Q: The target is a DinB-like domain-containing protein from a Chloroflexota bacterium: MGADDFRARLSEARATLAATISKAEQQWVLGTEAKWGPRKIAEHVIADENYFANAVAAALQANGLEQQNIEAVEPQHALQLLEEMAVATDRIYGYIEDGDIDKLADIPAGQGFEQTIGGTVDFAVWHLMDHSKQISEYLNTK

The starting design is a 66-residue minibinder: QTLEKLLSAIYALMDMKDFEGEYHYLKEKLEELKAKYDKNSEEYKEYEKALKELEKVYEERKKRNQ

Structure prediction before any mutation:
Amino acid sequence: MGADDFRARLSEARATLAATISKAEQQWVLGTEAKWGPRKIAEHVIADENYFANAVAAALQANGLEQQNIEAVEPQHALQLLEEMAVATDRIYGYIEDGDIDKLADIPAGQGFEQTIGGTVDFAVWHLMDHSKQISEYLNTK
Amino acid sequence: QTLEKLLSAIYALMDMKDFEGEYHYLKEKLEELKAKYDKNSEEYKEYEKALKELEKVYEERKKRNQ
């Protein structure tokens, strides 16, 4: 898998999340601190895009993104913030060359993902998909 | 979702901004997966170990926020 495929994989995962968020209007504000609802899950996963991109930026010895407070009052706000985060983080991911994929990155020690730029992108993709499933499961409970 | 990926998510709690809800999500997820296995199975024991690791990481993360 070459570096050019990374943004496509992330875009596909973000599209899955976006589709899930689009279905969450009637349940958006539900949930508690102990069991997040759709709004809090979406805010969390969108904010974590910053974390993964910054791990890649650090491994490339490039500047990362400023940490931002993600507040998504309505599903449409979450969709807008997701797109804004996609634009911002794709600038960092666009710097990745094929020779960079195996460069070490400071992410959790090698359990499910390589501690490399490539492994960081794999983790980011999985994280988007896992929390999309979390939202979908919340929407399907009674 | 393999156990190894969930372990990576557990350790990422140290770096994530909003860790309280992620902890509760991971705990619930691990308990659900564990419940699919016989209590004497190796899989059950592996999920028990992961749950103990989750509690350890969560306590460490809370200390850093103090």

Where do they meet?

A: The binder's first helix lies against target Q111, G112, F113, F123 and W126. The following loop reaches target H44, D48 and H127, and the second helix meets target A34, K35, D130 and H131. All structures and effects of swaps are inferred from computer predictions, not measured.

Q: Binder L7 grazes target Q111, and D15, also in the first helix, hydrogen-bonds to target Y51. Suppose L7R and D15G are introduced. What happens to binding?

A: Probably little change, so the start remains the working design. R7 has no lasting contact, G15 only brushes Y51, and binder K17 picks up target Q67. The aspartate's hydrogen bond seems dispensable.

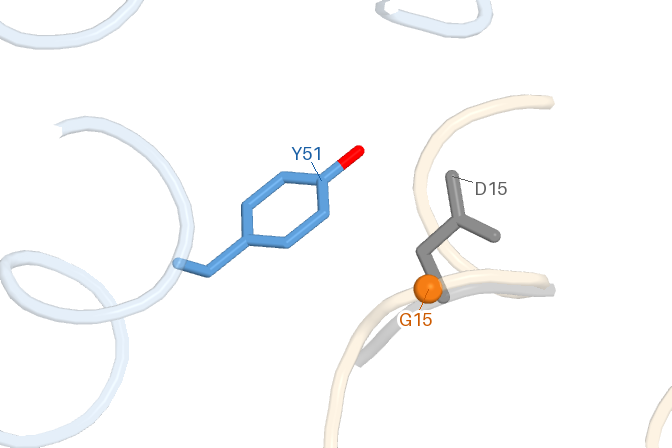
D15G beside target Y51, with the old side chain gray, the new residue orange and target residues blue. Dashes in these pictures mark polar contacts in a single prediction; the text counts only contacts that most of the models share.

Q: Binder M16, in the loop, rests against target H44, D48 and H127, while D15 meets target Y51. Is D15F with M16F an improvement?

A: Yes, a predicted improvement, and both are kept. F15 lies against target Y51 and P108, while F16 retains methionine's partners and adds target Y51 and F52. The rings probably fill this aromatic patch better, though this trial cannot divide the credit.

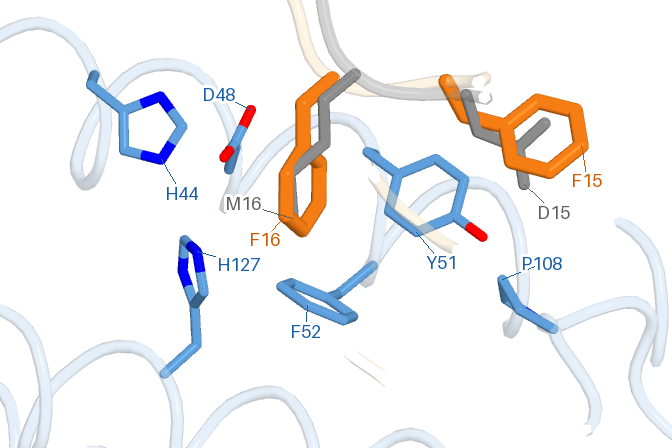
M16F and D15F among target H44, D48, Y51, F52, P108 and H127.

Q: Binder F16 occupies that patch, and D38, in a later loop, has no steady contact. Is F16M with D38G an improvement or a regression?

A: A predicted regression. M16 touches only target H44, G38 makes no contact, and binder Y11 loses target P108. Losing the ring is the likelier cause, although glycine could also loosen its loop.

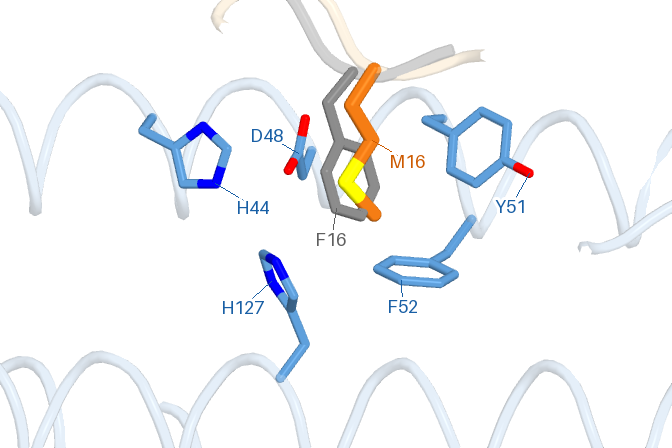
F16M with target H44, D48, Y51, F52 and H127.

Q: Binder K5 touches target G112, F113 and W126, H24 touches target A34, and N65, in the third helix, is off the interface. Are K5P, H24Y and N65D likely to harm binding?

A: No, they are predicted to be beneficial, and all join the working design. P5 sits against F113 and W126, Y24 still meets A34, and D65 stays clear. Proline is often tolerated early in a helix and may suit those aromatic faces, but the contacts single out no swap.

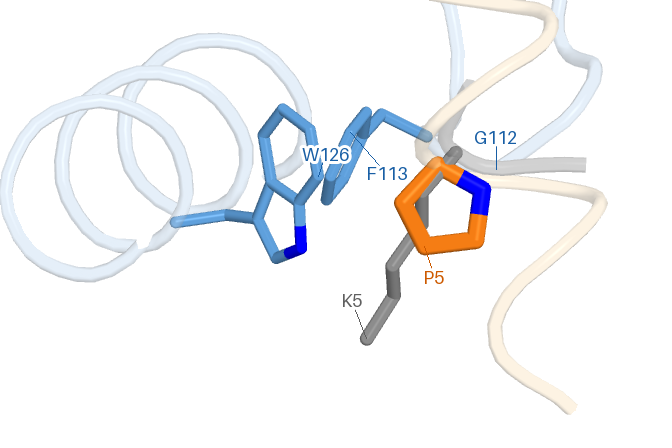
K5P beside target G112, F113 and W126.

Q: Binder E4 touches target Q111 and shares a backbone hydrogen bond with target G112, while Y24 rests on target A34. Would E4R with Y24E make binding worse or better?

A: Far worse, in the prediction. Neither new residue holds a contact, and binder Y11 and A12 lose target P108 and F123, respectively. Disturbing both helices at once may unseat the binder.

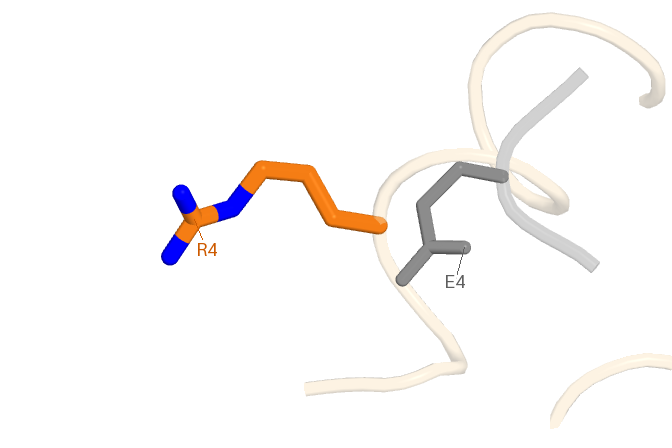
E4R, with the earlier binder superimposed on the variant's pose.

Q: In the binder's first helix, L6 and A9 lie against target W126, and A12 against target F123. Would L6K, A9G and A12M help or hurt?

A: They are predicted to hurt badly, leaving no reliable placement from which to read contacts. Lysine adds charge to a nonpolar face, glycine tends to destabilize helices, and methionine may crowd the space alanine fits. Any could contribute.

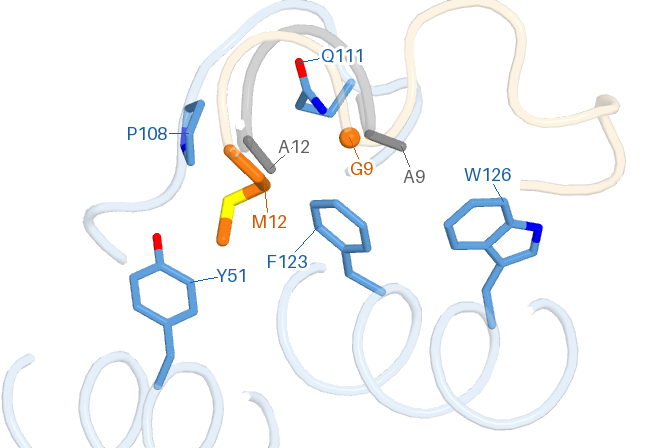
A12M and A9G with target Y51, P108, Q111, F123 and W126.

Q: Binder P5 meets target F113 and W126, and Y11 meets target P108. Suppose P5K and Y11L go in. What happens?

A: Binding would probably weaken. K5 keeps proline's partners and regains target G112, while L11 touches target P108 and A109. The contacts don't explain the decline, though rings may fit these surfaces better than flexible chains.

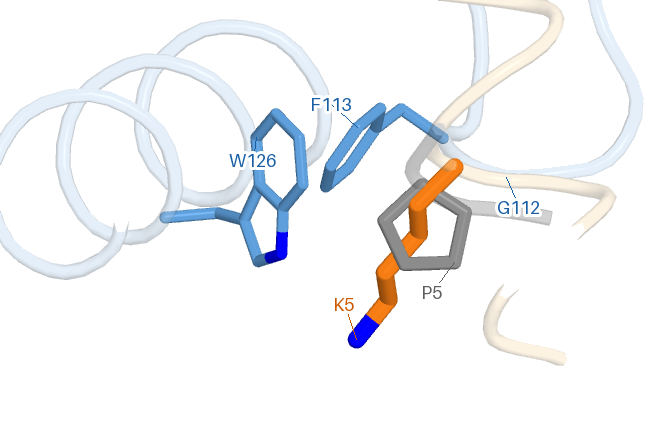
P5K beside target G112, F113 and W126.

Q: Binder E22, in the second helix, hydrogen-bonds to target H44 and H131. E4 meets target Q111 and G112, and Y24 target A34. Do E4D, E22Q and Y24V improve on the working design?

A: No, the prediction is a step backward. D4 and V24 preserve their contacts, but Q22 leaves the histidines for target W36. Binder Y11 loses target P108 and F16 loses target F52, although D18 gains a salt bridge to target K40. The lost histidine bonds are a plausible cause.

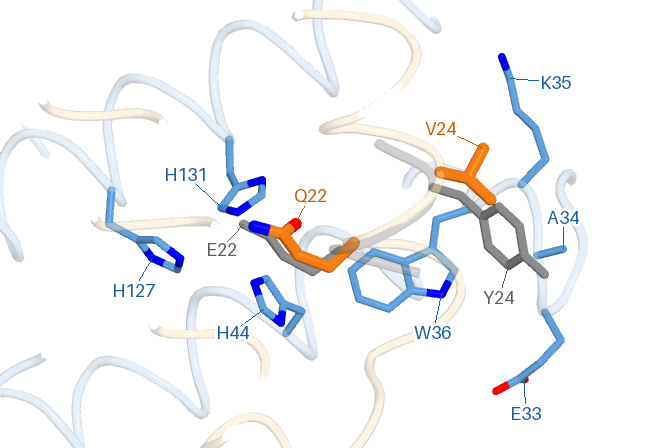
E22Q and Y24V near target A34, W36, H44 and H131.

Q: Binder L7 now rests against target Q111. Is L7I an improvement or a regression?

A: Neither; it is predicted to perform on par, so leucine stays. I7 still touches Q111, binder S8 gains a hydrogen bond to that residue's backbone, and binder K29 no longer sits near the like-charged target K133. Either nonpolar side chain seems adequate.

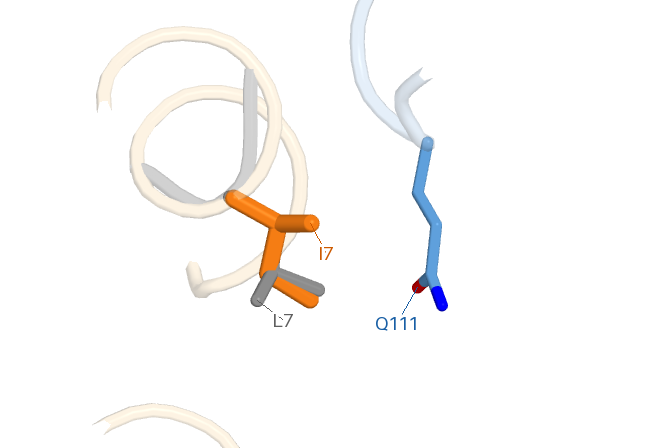
L7I beside target Q111.

Q: Binder F16 fills the aromatic patch, while Y25, in the second helix, hydrogen-bonds to target D130 and lies along target H131 and Q134. Is F16H with Y25E likely to be harmful?

A: Yes, likely very harmful, and the binder cannot be placed with confidence. Histidine is more polar than phenylalanine, and glutamate would bring negative charge toward D130, so either could be responsible.

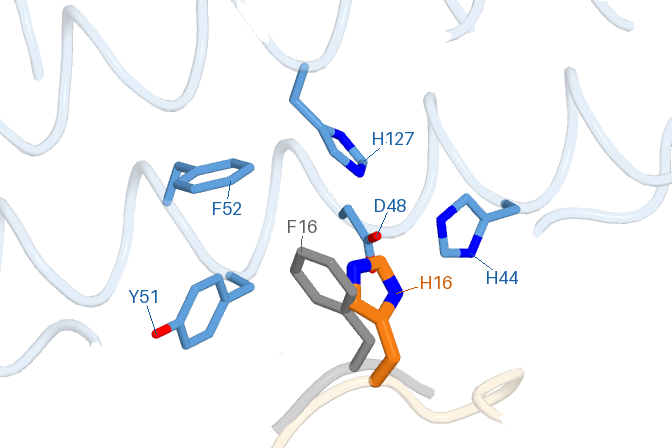
F16H, overlaid on the earlier pose, with target H44, D48, Y51, F52 and H127.

Q: Binder K17, in the loop, only skims target D48 and Q67. Would K17S make binding worse or better?

A: Better, by the prediction, and it is carried forward. The backbone of S17 hydrogen-bonds to target H44 and D48, its hydroxyl also bonds to D48, and binder F16 now reaches target F123. The small side chain probably lets the loop settle closer.

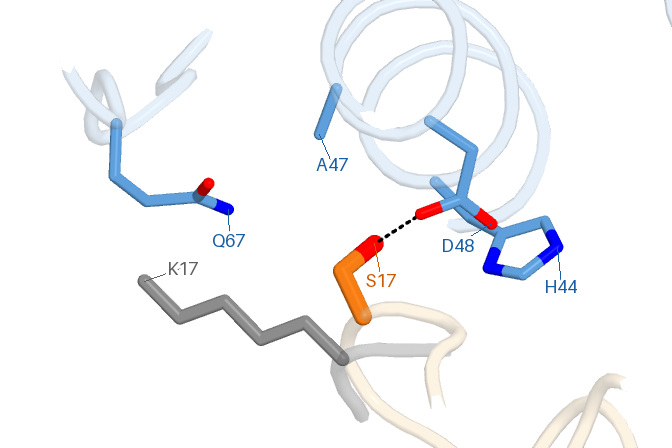
K17S with target H44, A47, D48 and Q67.

Q: Binder E22 still bonds to target H44 and H131. Would E22N alone help or hurt?

A: It is expected to hurt. N22 touches target W36 and H44 but loses the hydrogen bonds. Since glutamine also loses them despite matching glutamate's length, the histidines appear to prefer a carboxylate.

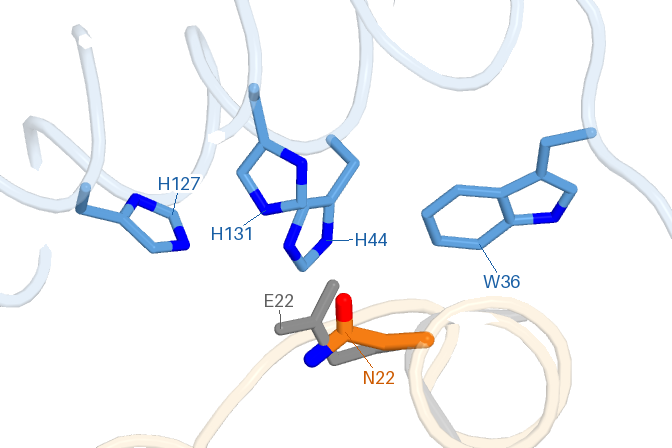
E22N with target W36, H44, H127 and H131.

Q: Binder F16 nestles among target H44, D48, Y51, F52, F123 and H127. Suppose F16S is introduced. What follows?

A: Predicted binding weakens sharply. The binder shifts, leaving S16 grazing target N63 and Y95. Binder A12 loses target F123, and S17 loses its backbone bonds. This lone swap suggests that the ring anchors the loop and positions its neighbors.

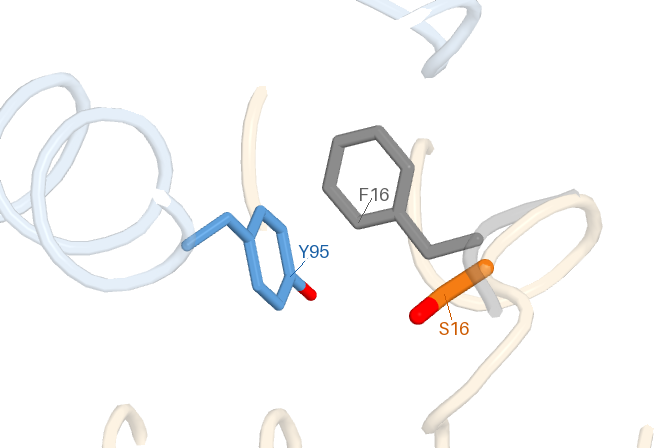
F16S near target Y95, with the earlier binder superimposed on the variant's pose.

Q: Binder Y11 leans on target P108, and Y25 bonds to target D130. Is Y11K with Y25D an improvement?

A: No, it is a large predicted step backward, with no trustworthy pose. Acid at position 25 again accompanies a steep decline, consistent with repulsion from D130 or loss of the ring, but neither trial isolates that position.

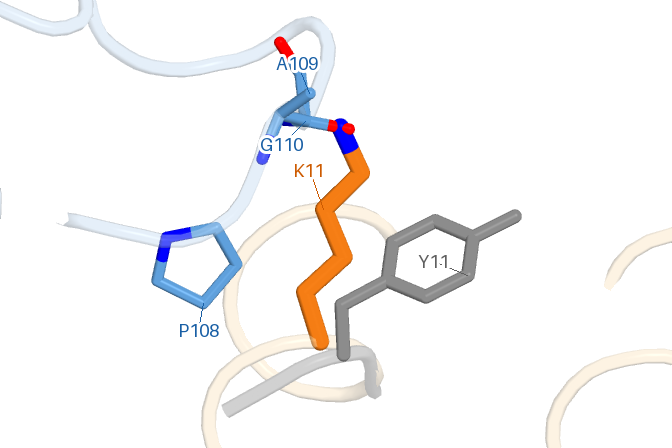
Y11K, overlaid on the earlier pose, with target P108, A109 and G110.

Q: Binder Y11 and F15 share target P108, F15 also meets target Y51, and E28 forms a salt bridge with target K35. Are Y11L, F15L and E28R an improvement or a regression?

A: A regression, as modelled. L11 keeps P108, L15 keeps only Y51, and R28 touches K35 and bonds to the backbone of target A34, without a salt bridge. Binder F16 loses target F123, and S17 its backbone bonds. Both charge reversal and poorer support for the loop may matter.

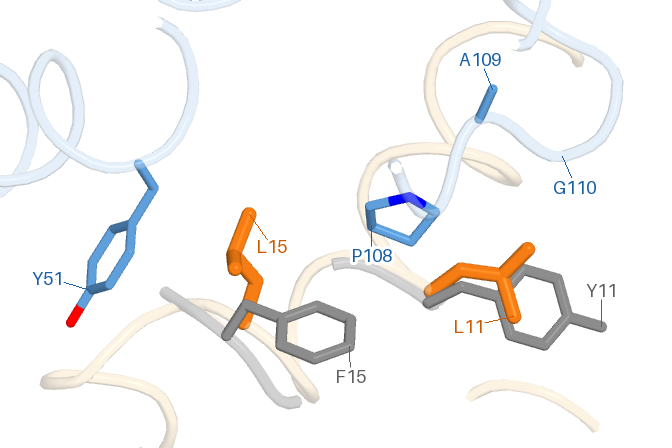
F15L and Y11L with target Y51, P108, A109 and G110.

Q: Binder L6 touches target W126, F15 spans target Y51 and P108, and K29 has no steady partner. Are L6K, F15L and K29F likely to be harmful?

A: Yes, likely severely so. Yet K6 keeps W126 and adds a salt bridge to target D130, L15 keeps its partners, and F29 stays unengaged. The damage may lie in the binder's loop, where F16 loses target F123 and S17 its bonds to target D48. Both variants containing F15L disturb that loop, which hints at a supporting role for the ring.

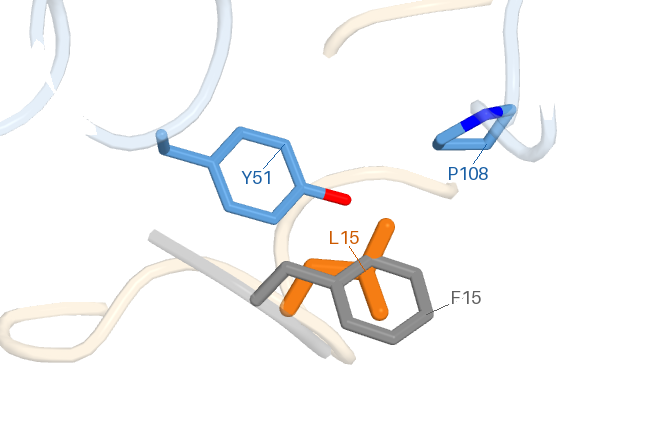
F15L beside target Y51 and P108.

Q: Which design comes out best overall?

A: The one carrying K5P, D15F, M16F, K17S, H24Y and N65D: QTLEPLLSAIYALMFFSDFEGEYYYLKEKLEELKAKYDKNSEEYKEYEKALKELEKVYEERKKRDQ

Its predicted binding is far better than the start's, and its interface is modelled with confidence.

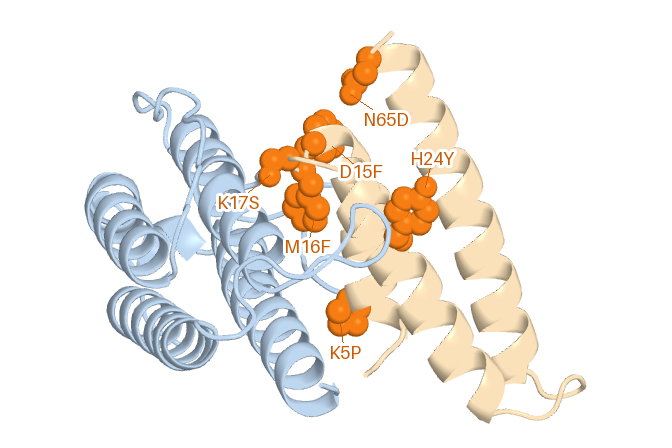
The final complex, with the target pale blue, the binder pale orange and side chains that differ from the start as orange spheres.

Q: What does this target want from a binder?

A: The predictions favor phenylalanine at binder position 16 for the aromatic patch, serine at 17 for bonding to target H44 and D48, and glutamate at 22 for target H44 and H131. Single swaps support each of these.

Less certainly, they favor a compact, largely nonpolar face of binder P5, L6, S8, A9 and A12 against target F113, F123 and W126, with E4 and S8 bonding to target G112. Rings at 11 and 15 suit target P108, tyrosine at 25 suits target D130, and glutamate at 28 pairs with target K35. Position 7 appears tolerant.

They disfavor small or polar residues at 16, amides at 22, and combinations that put acid at 25 or positive charge on the first helix's contact face. A new salt bridge does not appear to make up for disturbing those central contacts.